The target is an AIM24 family protein from Amycolatopsis.

Target sequence: MRVQTRHTPAFGVARVLLDPGEAVRAAPETLLASRFGVTETPAGRGGVRAGKSTTVVYTAPSDGGWIDFAPLRPGDVYPLDVGGGTGWSVHRDAVLVRPSSVRHDTGWVPLQQLFGADSGFLEHYSGTGPLVLAAPGPVDAFELGQGELVTVRPDYLLAYPDSVQCRLRALDPGGPQSLRTGEGLAIDFAGPGTVLVHARNRRLSGS

Starting minibinder sequence: MKKYFLKIDGVTFSVSEGEIIVQVIDIDGKKLIVIIKSKDDKVYVYINVKSNGDDKIEIEIEIEEEE

Computed backbone of the complex, before any changes:
Amino acid sequence: MRVQTRHTPAFGVARVLLDPGEAVRAAPETLLASRFGVTETPAGRGGVRAGKSTTVVYTAPSDGGWIDFAPLRPGDVYPLDVGGGTGWSVHRDAVLVRPSSVRHDTGWVPLQQLFGADSGFLEHYSGTGPLVLAAPGPVDAFELGQGELVTVRPDYLLAYPDSVQCRLRALDPGGPQSLRTGEGLAIDFAGPGTVLVHARNRRLSGS
Amino acid sequence: MKKYFLKIDGVTFSVSEGEIIVQVIDIDGKKLIVIIKSKDDKVYVYINVKSNGDDKIEIEIEIEEEE
């Protein structure tokens, strides 16, 4: 799978270029257009799973194909290169397109579920290939050397690799905070690694 | 107000009340997910190991409180 982007960073569209029979996963609401002959099946083995899955598998025809995906909201589209044996923690709402070569590590429970939350704001991905992310506003990167530090607010966090140390802390110990949403929290990252952020607050600032 | 220093298999951490630290450590080709939490003057260390089968991993943990 190769990924081309257009109209970034404000109104990003991802074009995924697929080899014959290659498949990707995305929400059906984000499919803008496709080459004729692209087929779709519900996530899983030919059936709709009970519960809350909104993911569809799109498969290229025997001579290859392309599919255009657009996020539901304005913003950037960023192909994250997953590989080299390094996993990535990614904001739960950020994945636009997932290739079959990149897996969602559902057994990965770094923080939130271990401390009693039903879910968290981060999900883990591993494998090899471009994981296509959507972000509110332009994507920015902090390339951290060994022991170099940055503090990021969860509302601006896109992704970070396993090589970084993550310190989650309350901004105000007596104030509101949520491990599920990241509200009231800050994250200190220590390198080595690249921490990805986006230049607009994931929640509206005028709330 | 209390701060704890931890050394887990040579990797050092510092944690204060209300903080949660997460780091992935590679030991003998295995990935360990280390989670450290400080709450109510206690330190909780959780280690998840992604390993095939019944391999044993010995992990040395040193904890010191900063006064």
């Amino acid at each position: 799978m190769r990924v081309q982007t257009r109209h970034t960073p404000a109104f990003g569209v991802a074009r995924v270029l697929l080899d014959p029979g290659e498949a990707v996963r995305a929400a059906p609401e984000t499919l803008l257009a496709s080459r004729f002959g692209v087929t779709e099946t519900p996530a899983g083995r030919g059936g709709v799973r009970a519960g809350k899955s909104t993911t569809v598998v799109y498969t290229a025809p025997s001579d290859g194909g392309w599919i255009d995906f657009a996020p539901l909201r304005p913003g950037d589209v960023y192909p994250l290169d997953v590989g080299g044996g390094t996993g990535w923690s990614v904001h739960r709402d950020a994945v636009l397109v997932r290739p079959s070569s990149v897996r969602h590590d559902t057994g990965w429970v770094p923080l939130q579920q271990l401390f009693g939350a039903d879910s968290g704001f981060l999900e883990h991905y591993s494998g090899t290939g471009p994981l296509v992310l959507a972000a509110p506003g332009p994507v920015d990167a902090f390339e951290l050397g060994q022991g170099e530090l940055v503090t990021v607010r969860p509302d601006y966090l896109l992704a970070y690799p396993d090589s970084v140390q993550c310190r989650l802390r309350a901004l105000d110990p007596g104030g509101p905070q949520s491990l599920r949403t990241g509200e009231g929290l800050a994250i200190d990252f220590a390198g080595p690694g690249t921490v990805l952020v986006h230049a607009r607050n994931r929640r509206l600032s005028g709330s | 107000m209390k701060k704890y220093f931890l050394k887990i298999d040579g990797v050092t951490f510092s944690v204060s009340e209300g903080e949660i630290i997460v780091q992935v450590i590679d030991i003998d080709g295995k990935k360990l997910i280390v989670i450290i939490k400080s709450k109510d003057d206690k330190v909780y260390v959780y280690i998840n190991v992604k390993s095939n089968g019944d391999d044993k991993i010995e992990i040395e943990i040193e904890i010191e409180e900063e006064e």

All structures and outcomes described here are computational predictions, not laboratory measurements.

Trial 1 makes the replacement E19F in the starting binder, and the predicted effect is negative. E19, on the binder's third strand, lies against target R167 and R169 and forms a salt bridge with R167. With phenylalanine, the binder has no reliable placement, plausibly because an uncharged ring cannot supply that pairing. The starting design remains the incumbent.

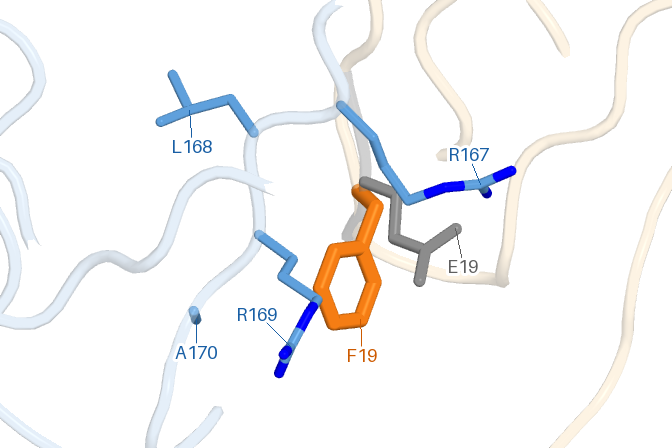
E19F is overlaid on the earlier pose, with the old side chain in gray, the new one in orange, and target R167, L168, R169 and A170 in blue. Only one of the repeated predictions is pictured each time, with dashes for its possible hydrogen bonds; some don't hold up in repeat predictions, and the text doesn't count them.

Trial 2 tests I21L; predicted affinity is higher, and the variant becomes the incumbent. Both side chains rest against target Q165 and R167 from the third strand. Leucine keeps the hydrophobic bulk but branches farther from the backbone, which may fit better along the nonpolar stems of these two polar residues.

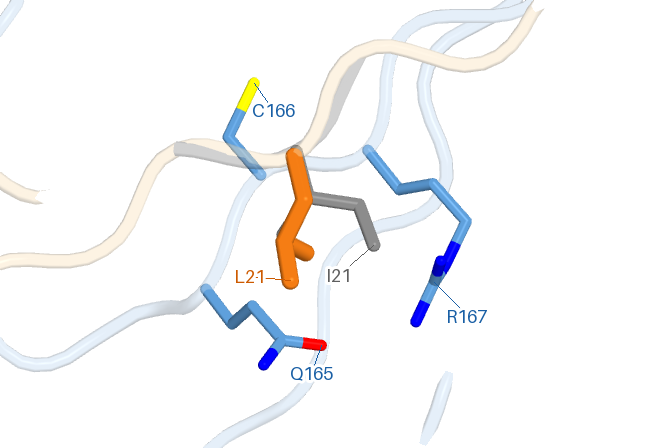
I21L is shown with target Q165, C166 and R167.

In trial 3, V15I is computed to be favorable and is carried forward. This second-strand position only grazes target R167 before and after, so the contacts do not explain the gain. The extra carbon may improve packing within the binder.

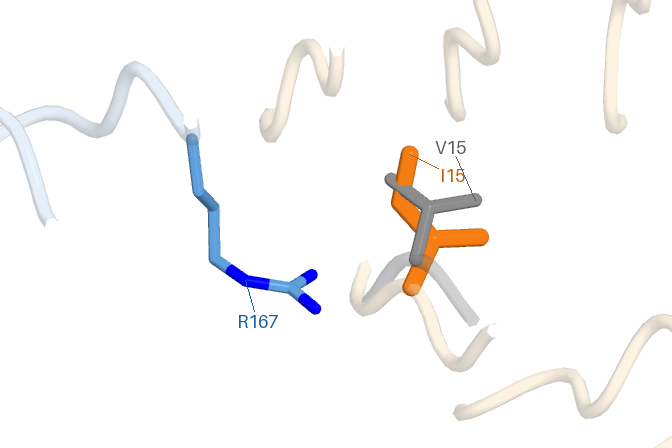
V15I is shown beside target R167.

Trial 4 introduces L21S, and predicted affinity is far lower. Leucine lies against target Q165 and R167, whereas the serine variant cannot be placed with confidence. A small polar side chain probably leaves that surface uncovered. The incumbent keeps L21.

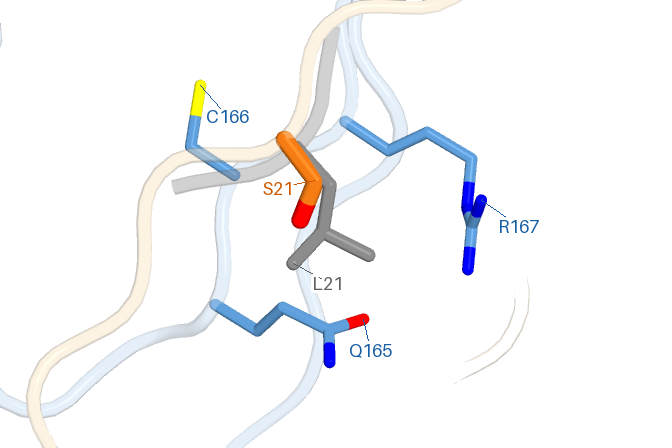
L21S is overlaid on the earlier pose beside target Q165, C166 and R167.

Trial 5 tests Y46T, and the predicted effect is about neutral. Tyrosine on the fifth strand leans on target Q113, which threonine hardly reaches, while binder E19 gains contact with target R169. Either the ring contributes little or the changes offset each other. The incumbent retains Y46.

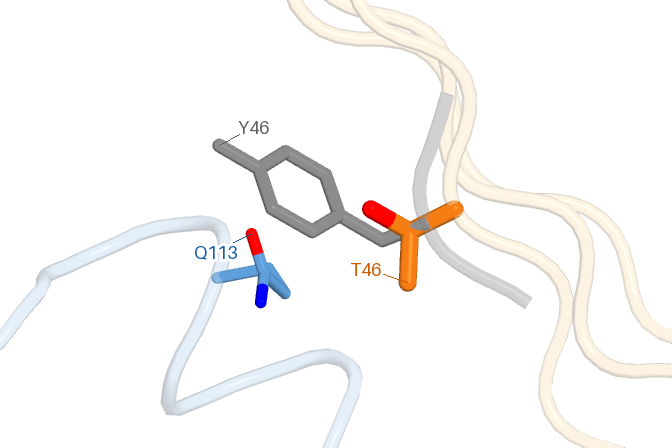
Y46T is shown with target Q113.

Trial 6 combines I15F and N48Y, a pair expected to hurt greatly. In the incumbent, I15 skims target R167 and N48, on the fifth strand, sits against target V109. The variant has no dependable binding arrangement. Added aromatic bulk could crowd the fold or the interface, but neither replacement is isolated, and neither is kept.

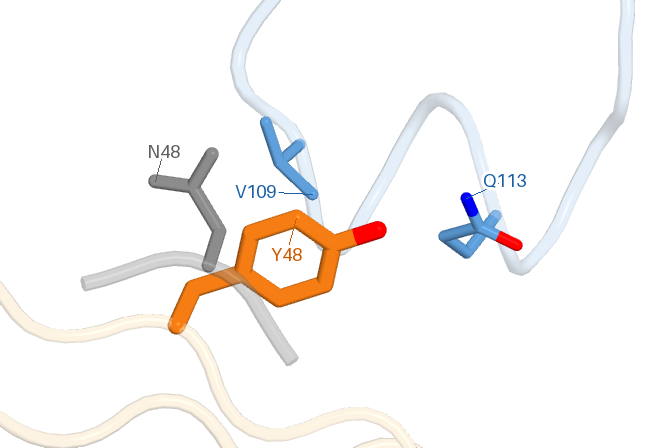
N48Y is shown with target V109 and Q113.

Trial 7 pairs I33N with S51G; the predicted effect is positive, and both enter the incumbent. On the fourth strand, I33 rests on target P110, whereas N33 lies against target W108 and hydrogen bonds to the backbone of V109 and P110. Binder I35 meanwhile loses its contact with P110. Binder loop position 51 has no persistent target contact as either residue. An amide that satisfies exposed backbone groups is a plausible source of the gain, although an effect of glycine on the loop cannot be excluded.

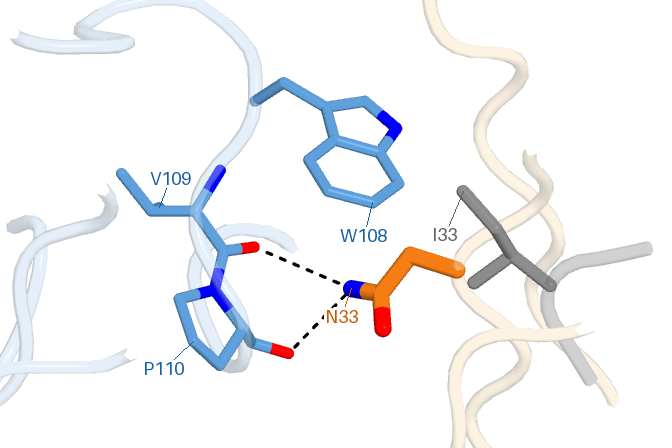
I33N is shown with target W108, V109 and P110.

In trial 8, E19W and N48Y together are computed to be strongly unfavorable, and the incumbent stands. Binder E19 supplies the salt bridge to target R167, while binder N48 now makes a backbone hydrogen bond with target W108 and both touches and hydrogen bonds to Q113. The variant's position on the target is uncertain. Exchanging these polar partners for large rings probably disrupts one or both sites, consistent with trials 1 and 6.

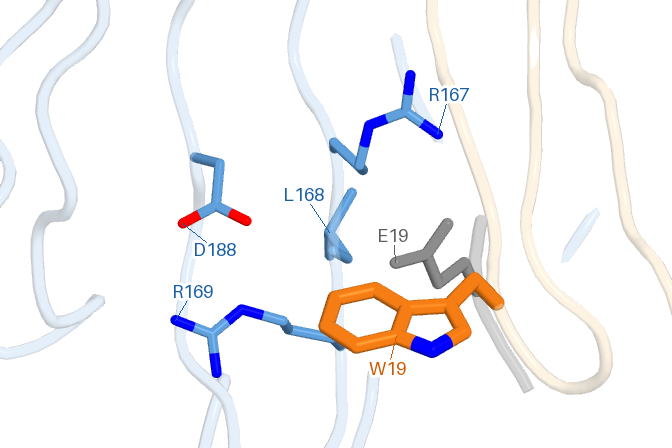
E19W is overlaid on the earlier pose beside target R167, L168, R169 and D188.

Trial 9 makes the replacements L21S and L32K. Predicted affinity is much lower, and both are discarded. In the incumbent, L21 covers target Q165 and R167, and fourth-strand L32 just brushes target W108; the variant yields no trustworthy complex. L21S alone causes a large loss in trial 4, so this result says little about lysine at position 32.

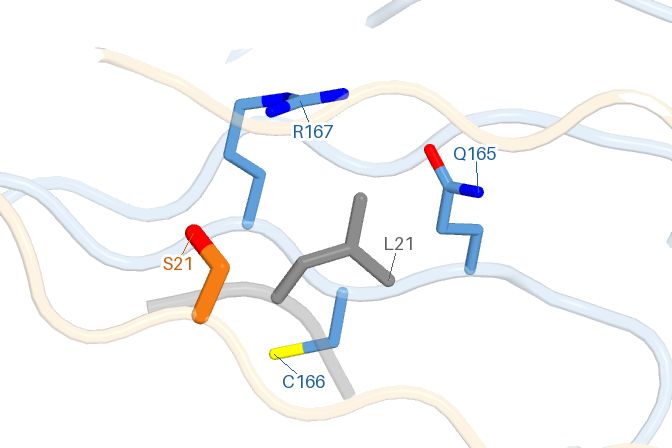
L21S is superimposed on the earlier pose with target Q165, C166 and R167.

Trial 10 tests L21W with L32I, and the predicted effect is strongly negative. The contacts of binder L21 with target Q165 and R167, and the marginal one of L32 with target W108, give way to an unreliable placement. Tryptophan may be too bulky for the site that leucine fills, though L32I could also contribute. The incumbent is unchanged.

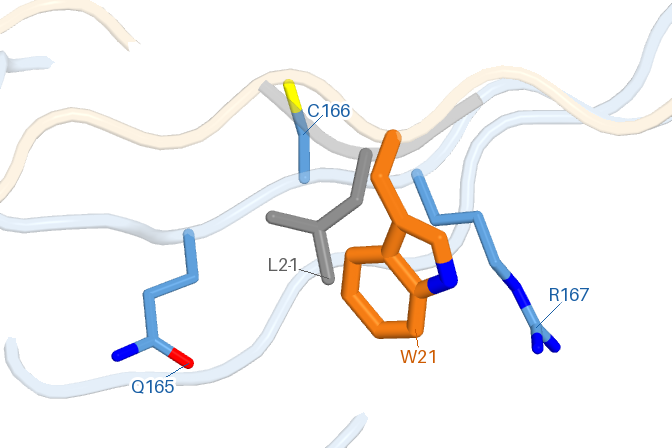
L21W is shown with target Q165, C166 and R167.

In trial 11, L21T is expected to hurt severely and is not adopted. As with serine, no confident arrangement emerges once leucine is removed from target Q165 and R167. Threonine generally suits strands, so strand preference alone seems insufficient. The series at this position points to a medium-sized aliphatic side chain, with leucine ahead of isoleucine.

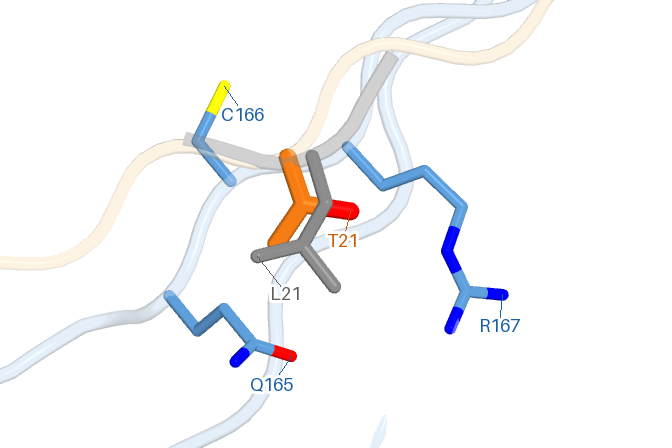
L21T is shown beside target Q165, C166 and R167.

Trial 12 combines I15N and I35V; predicted affinity is far lower, so the incumbent stays. Binder position 15 remains at the fringe of target R167. On the fourth strand, I35 sits against target Q113 and L114, but the shorter valine only grazes P110 and L114. Elsewhere, binder V22 loses its packing with target P110, binder N33 its hydrogen bond to the P110 backbone, and binder K31 its salt bridge with target D162. New hydrogen bonds from binder S14 to target R167 and from binder N48 to the target G107 backbone evidently do not compensate. Reduced hydrophobic bulk at either replaced position may alter how the sheet sits on the target.

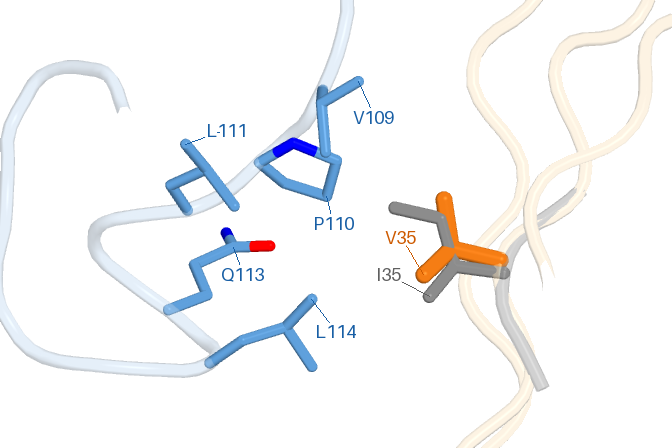
I35V is shown with target V109, P110, L111, Q113 and L114.

Trial 13 introduces L32S and K50R, which are computed to be highly unfavorable and are dropped. Binder L32 has only slight contact with target W108. Binder K50, in a loop, forms a salt bridge with target D105, lies against W108 and hydrogen bonds to S126, although it is near the like-charged R103. The variant cannot be positioned reliably. Arginine keeps the charge, but its broader end may fit poorly, or serine may weaken the fourth strand; the trial does not distinguish these possibilities.

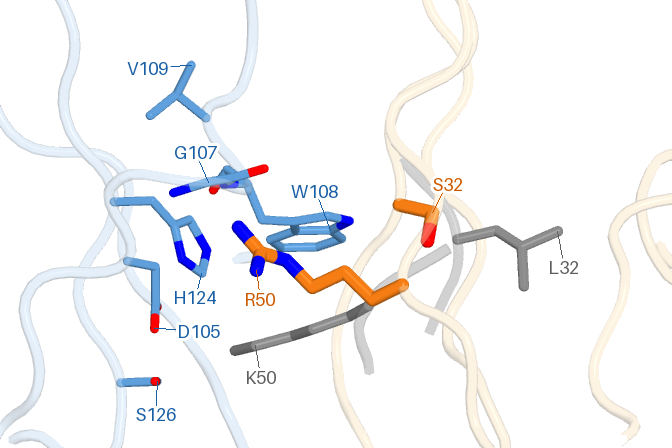
K50R and L32S are overlaid on the earlier pose with target D105, G107, W108, V109, H124 and S126.

Trial 14 pairs Q23V with L32H. The predicted effect is large and negative, leaving the incumbent in place. Third-strand Q23 both lies against and hydrogen bonds to target Q165, while L32 skims target W108. The variant's binding arrangement is unresolved, and valine's inability to form that hydrogen bond is one possible cause. Every variant at position 32 also fares badly, which may reflect a structural role for leucine, but each carries a second replacement.

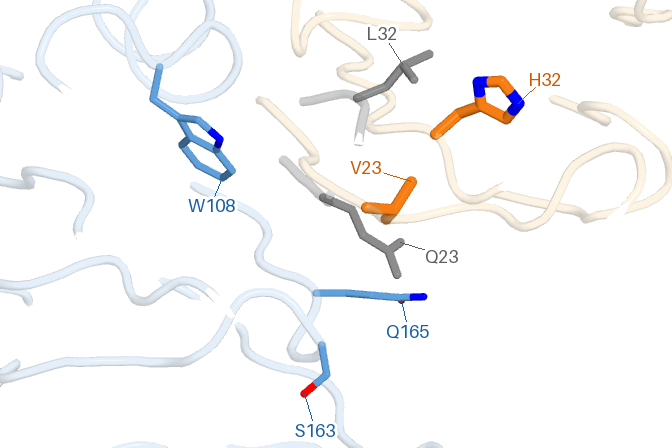
Q23V and L32H are shown with target W108, S163 and Q165.

In trial 15, F5L and I57V give lower predicted affinity and are not retained. Neither position, on the first strand and in a loop respectively, holds a lasting target contact before or after. Binder N33 nevertheless loses its hydrogen bond to the target P110 backbone. The effect is presumably indirect, perhaps through looser packing inside the binder.

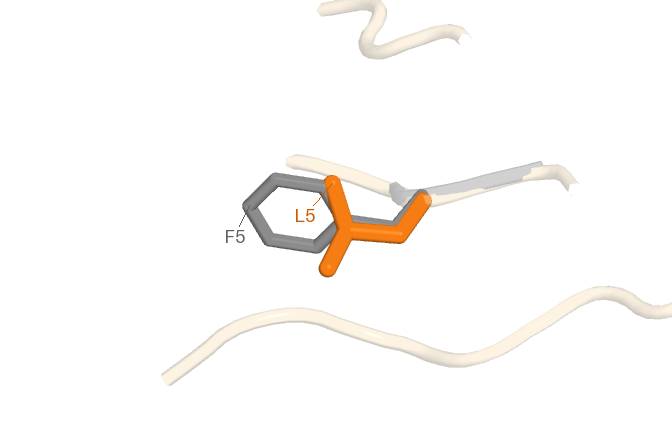
F5L is shown, with no target residue near enough to be drawn.

Trial 16 combines V22I and K37I, which are expected to help and join the incumbent. Third-strand position 22 keeps its main-chain hydrogen bond with target C166 but no longer rests on P110. On the fourth strand, K37 has no consistent target partner, whereas I37 lies against target L114. Binder N33 gains a hydrogen bond to the target W108 backbone and loses the one to P110. Binder I20 loses contact with target L114, and binder K31 loses its salt bridge with target D162. The new hydrophobic pairing at position 37 may outweigh these losses, but the two replacements are not tested separately.

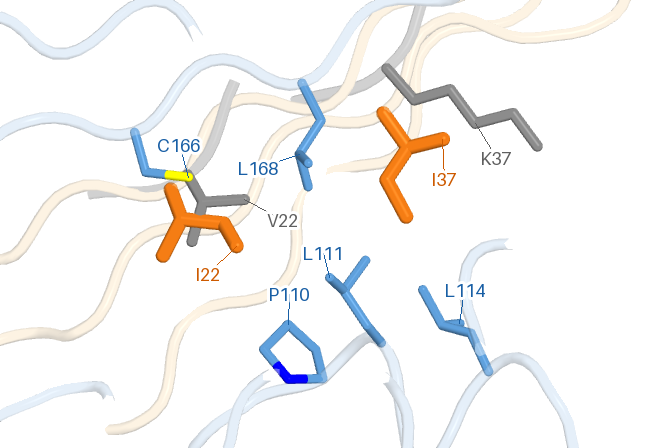
V22I and K37I are shown with target P110, L111, L114, C166 and L168.

The design from trial 16 is the best overall. It carries V15I, I21L, V22I, I33N, K37I and S51G, its modelled interface is confident, and its predicted affinity is far higher than that of the starting design.

Final sequence: MKKYFLKIDGVTFSISEGEILIQVIDIDGKKLNVIIISKDDKVYVYINVKGNGDDKIEIEIEIEEEE

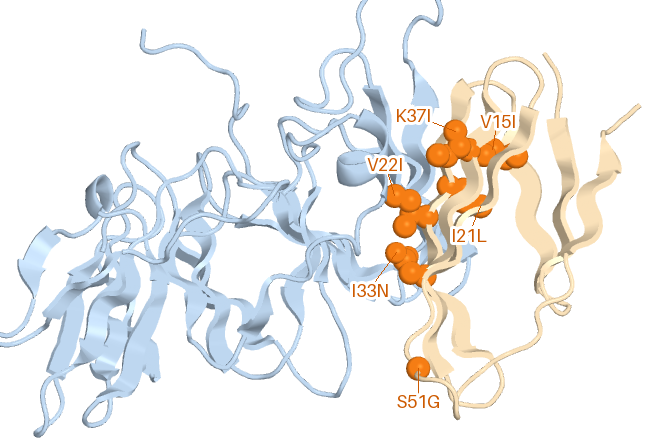
The final complex is shown with the target in pale blue, the binder in pale orange and the side chains that differ from the start as orange spheres.

Against this target, the predictions favor a binder strand that pairs with the target strand spanning Q165 to R169. Binder I20 and I22 make main-chain hydrogen bonds with target L168 and C166, and binder S14 adds a backbone hydrogen bond with R167. The preferred side chains along the pairing strand are an acid at position 19 for target R167, leucine at 21 across Q165 and R167, and probably a hydrogen-bonding amide at 23 for Q165.

A second patch, around target W108 and L114, appears to suit mixed chemistry. Binder V24 and N33 meet W108, with the asparagine also bonding to its backbone, while the largely hydrophobic I37 and Y46 meet L114. Isoleucine is favored over valine at binder position 15, despite little direct contact.

The predictions argue against an aromatic in place of binder E19 and against small polar residues at 21. Evidence from paired replacements, which is less certain, also counsels against tryptophan at 21, tyrosine at 48, arginine at 50, phenylalanine or asparagine at 15, replacing L32, and trimming the hydrophobic side chains at 5, 35 and 57.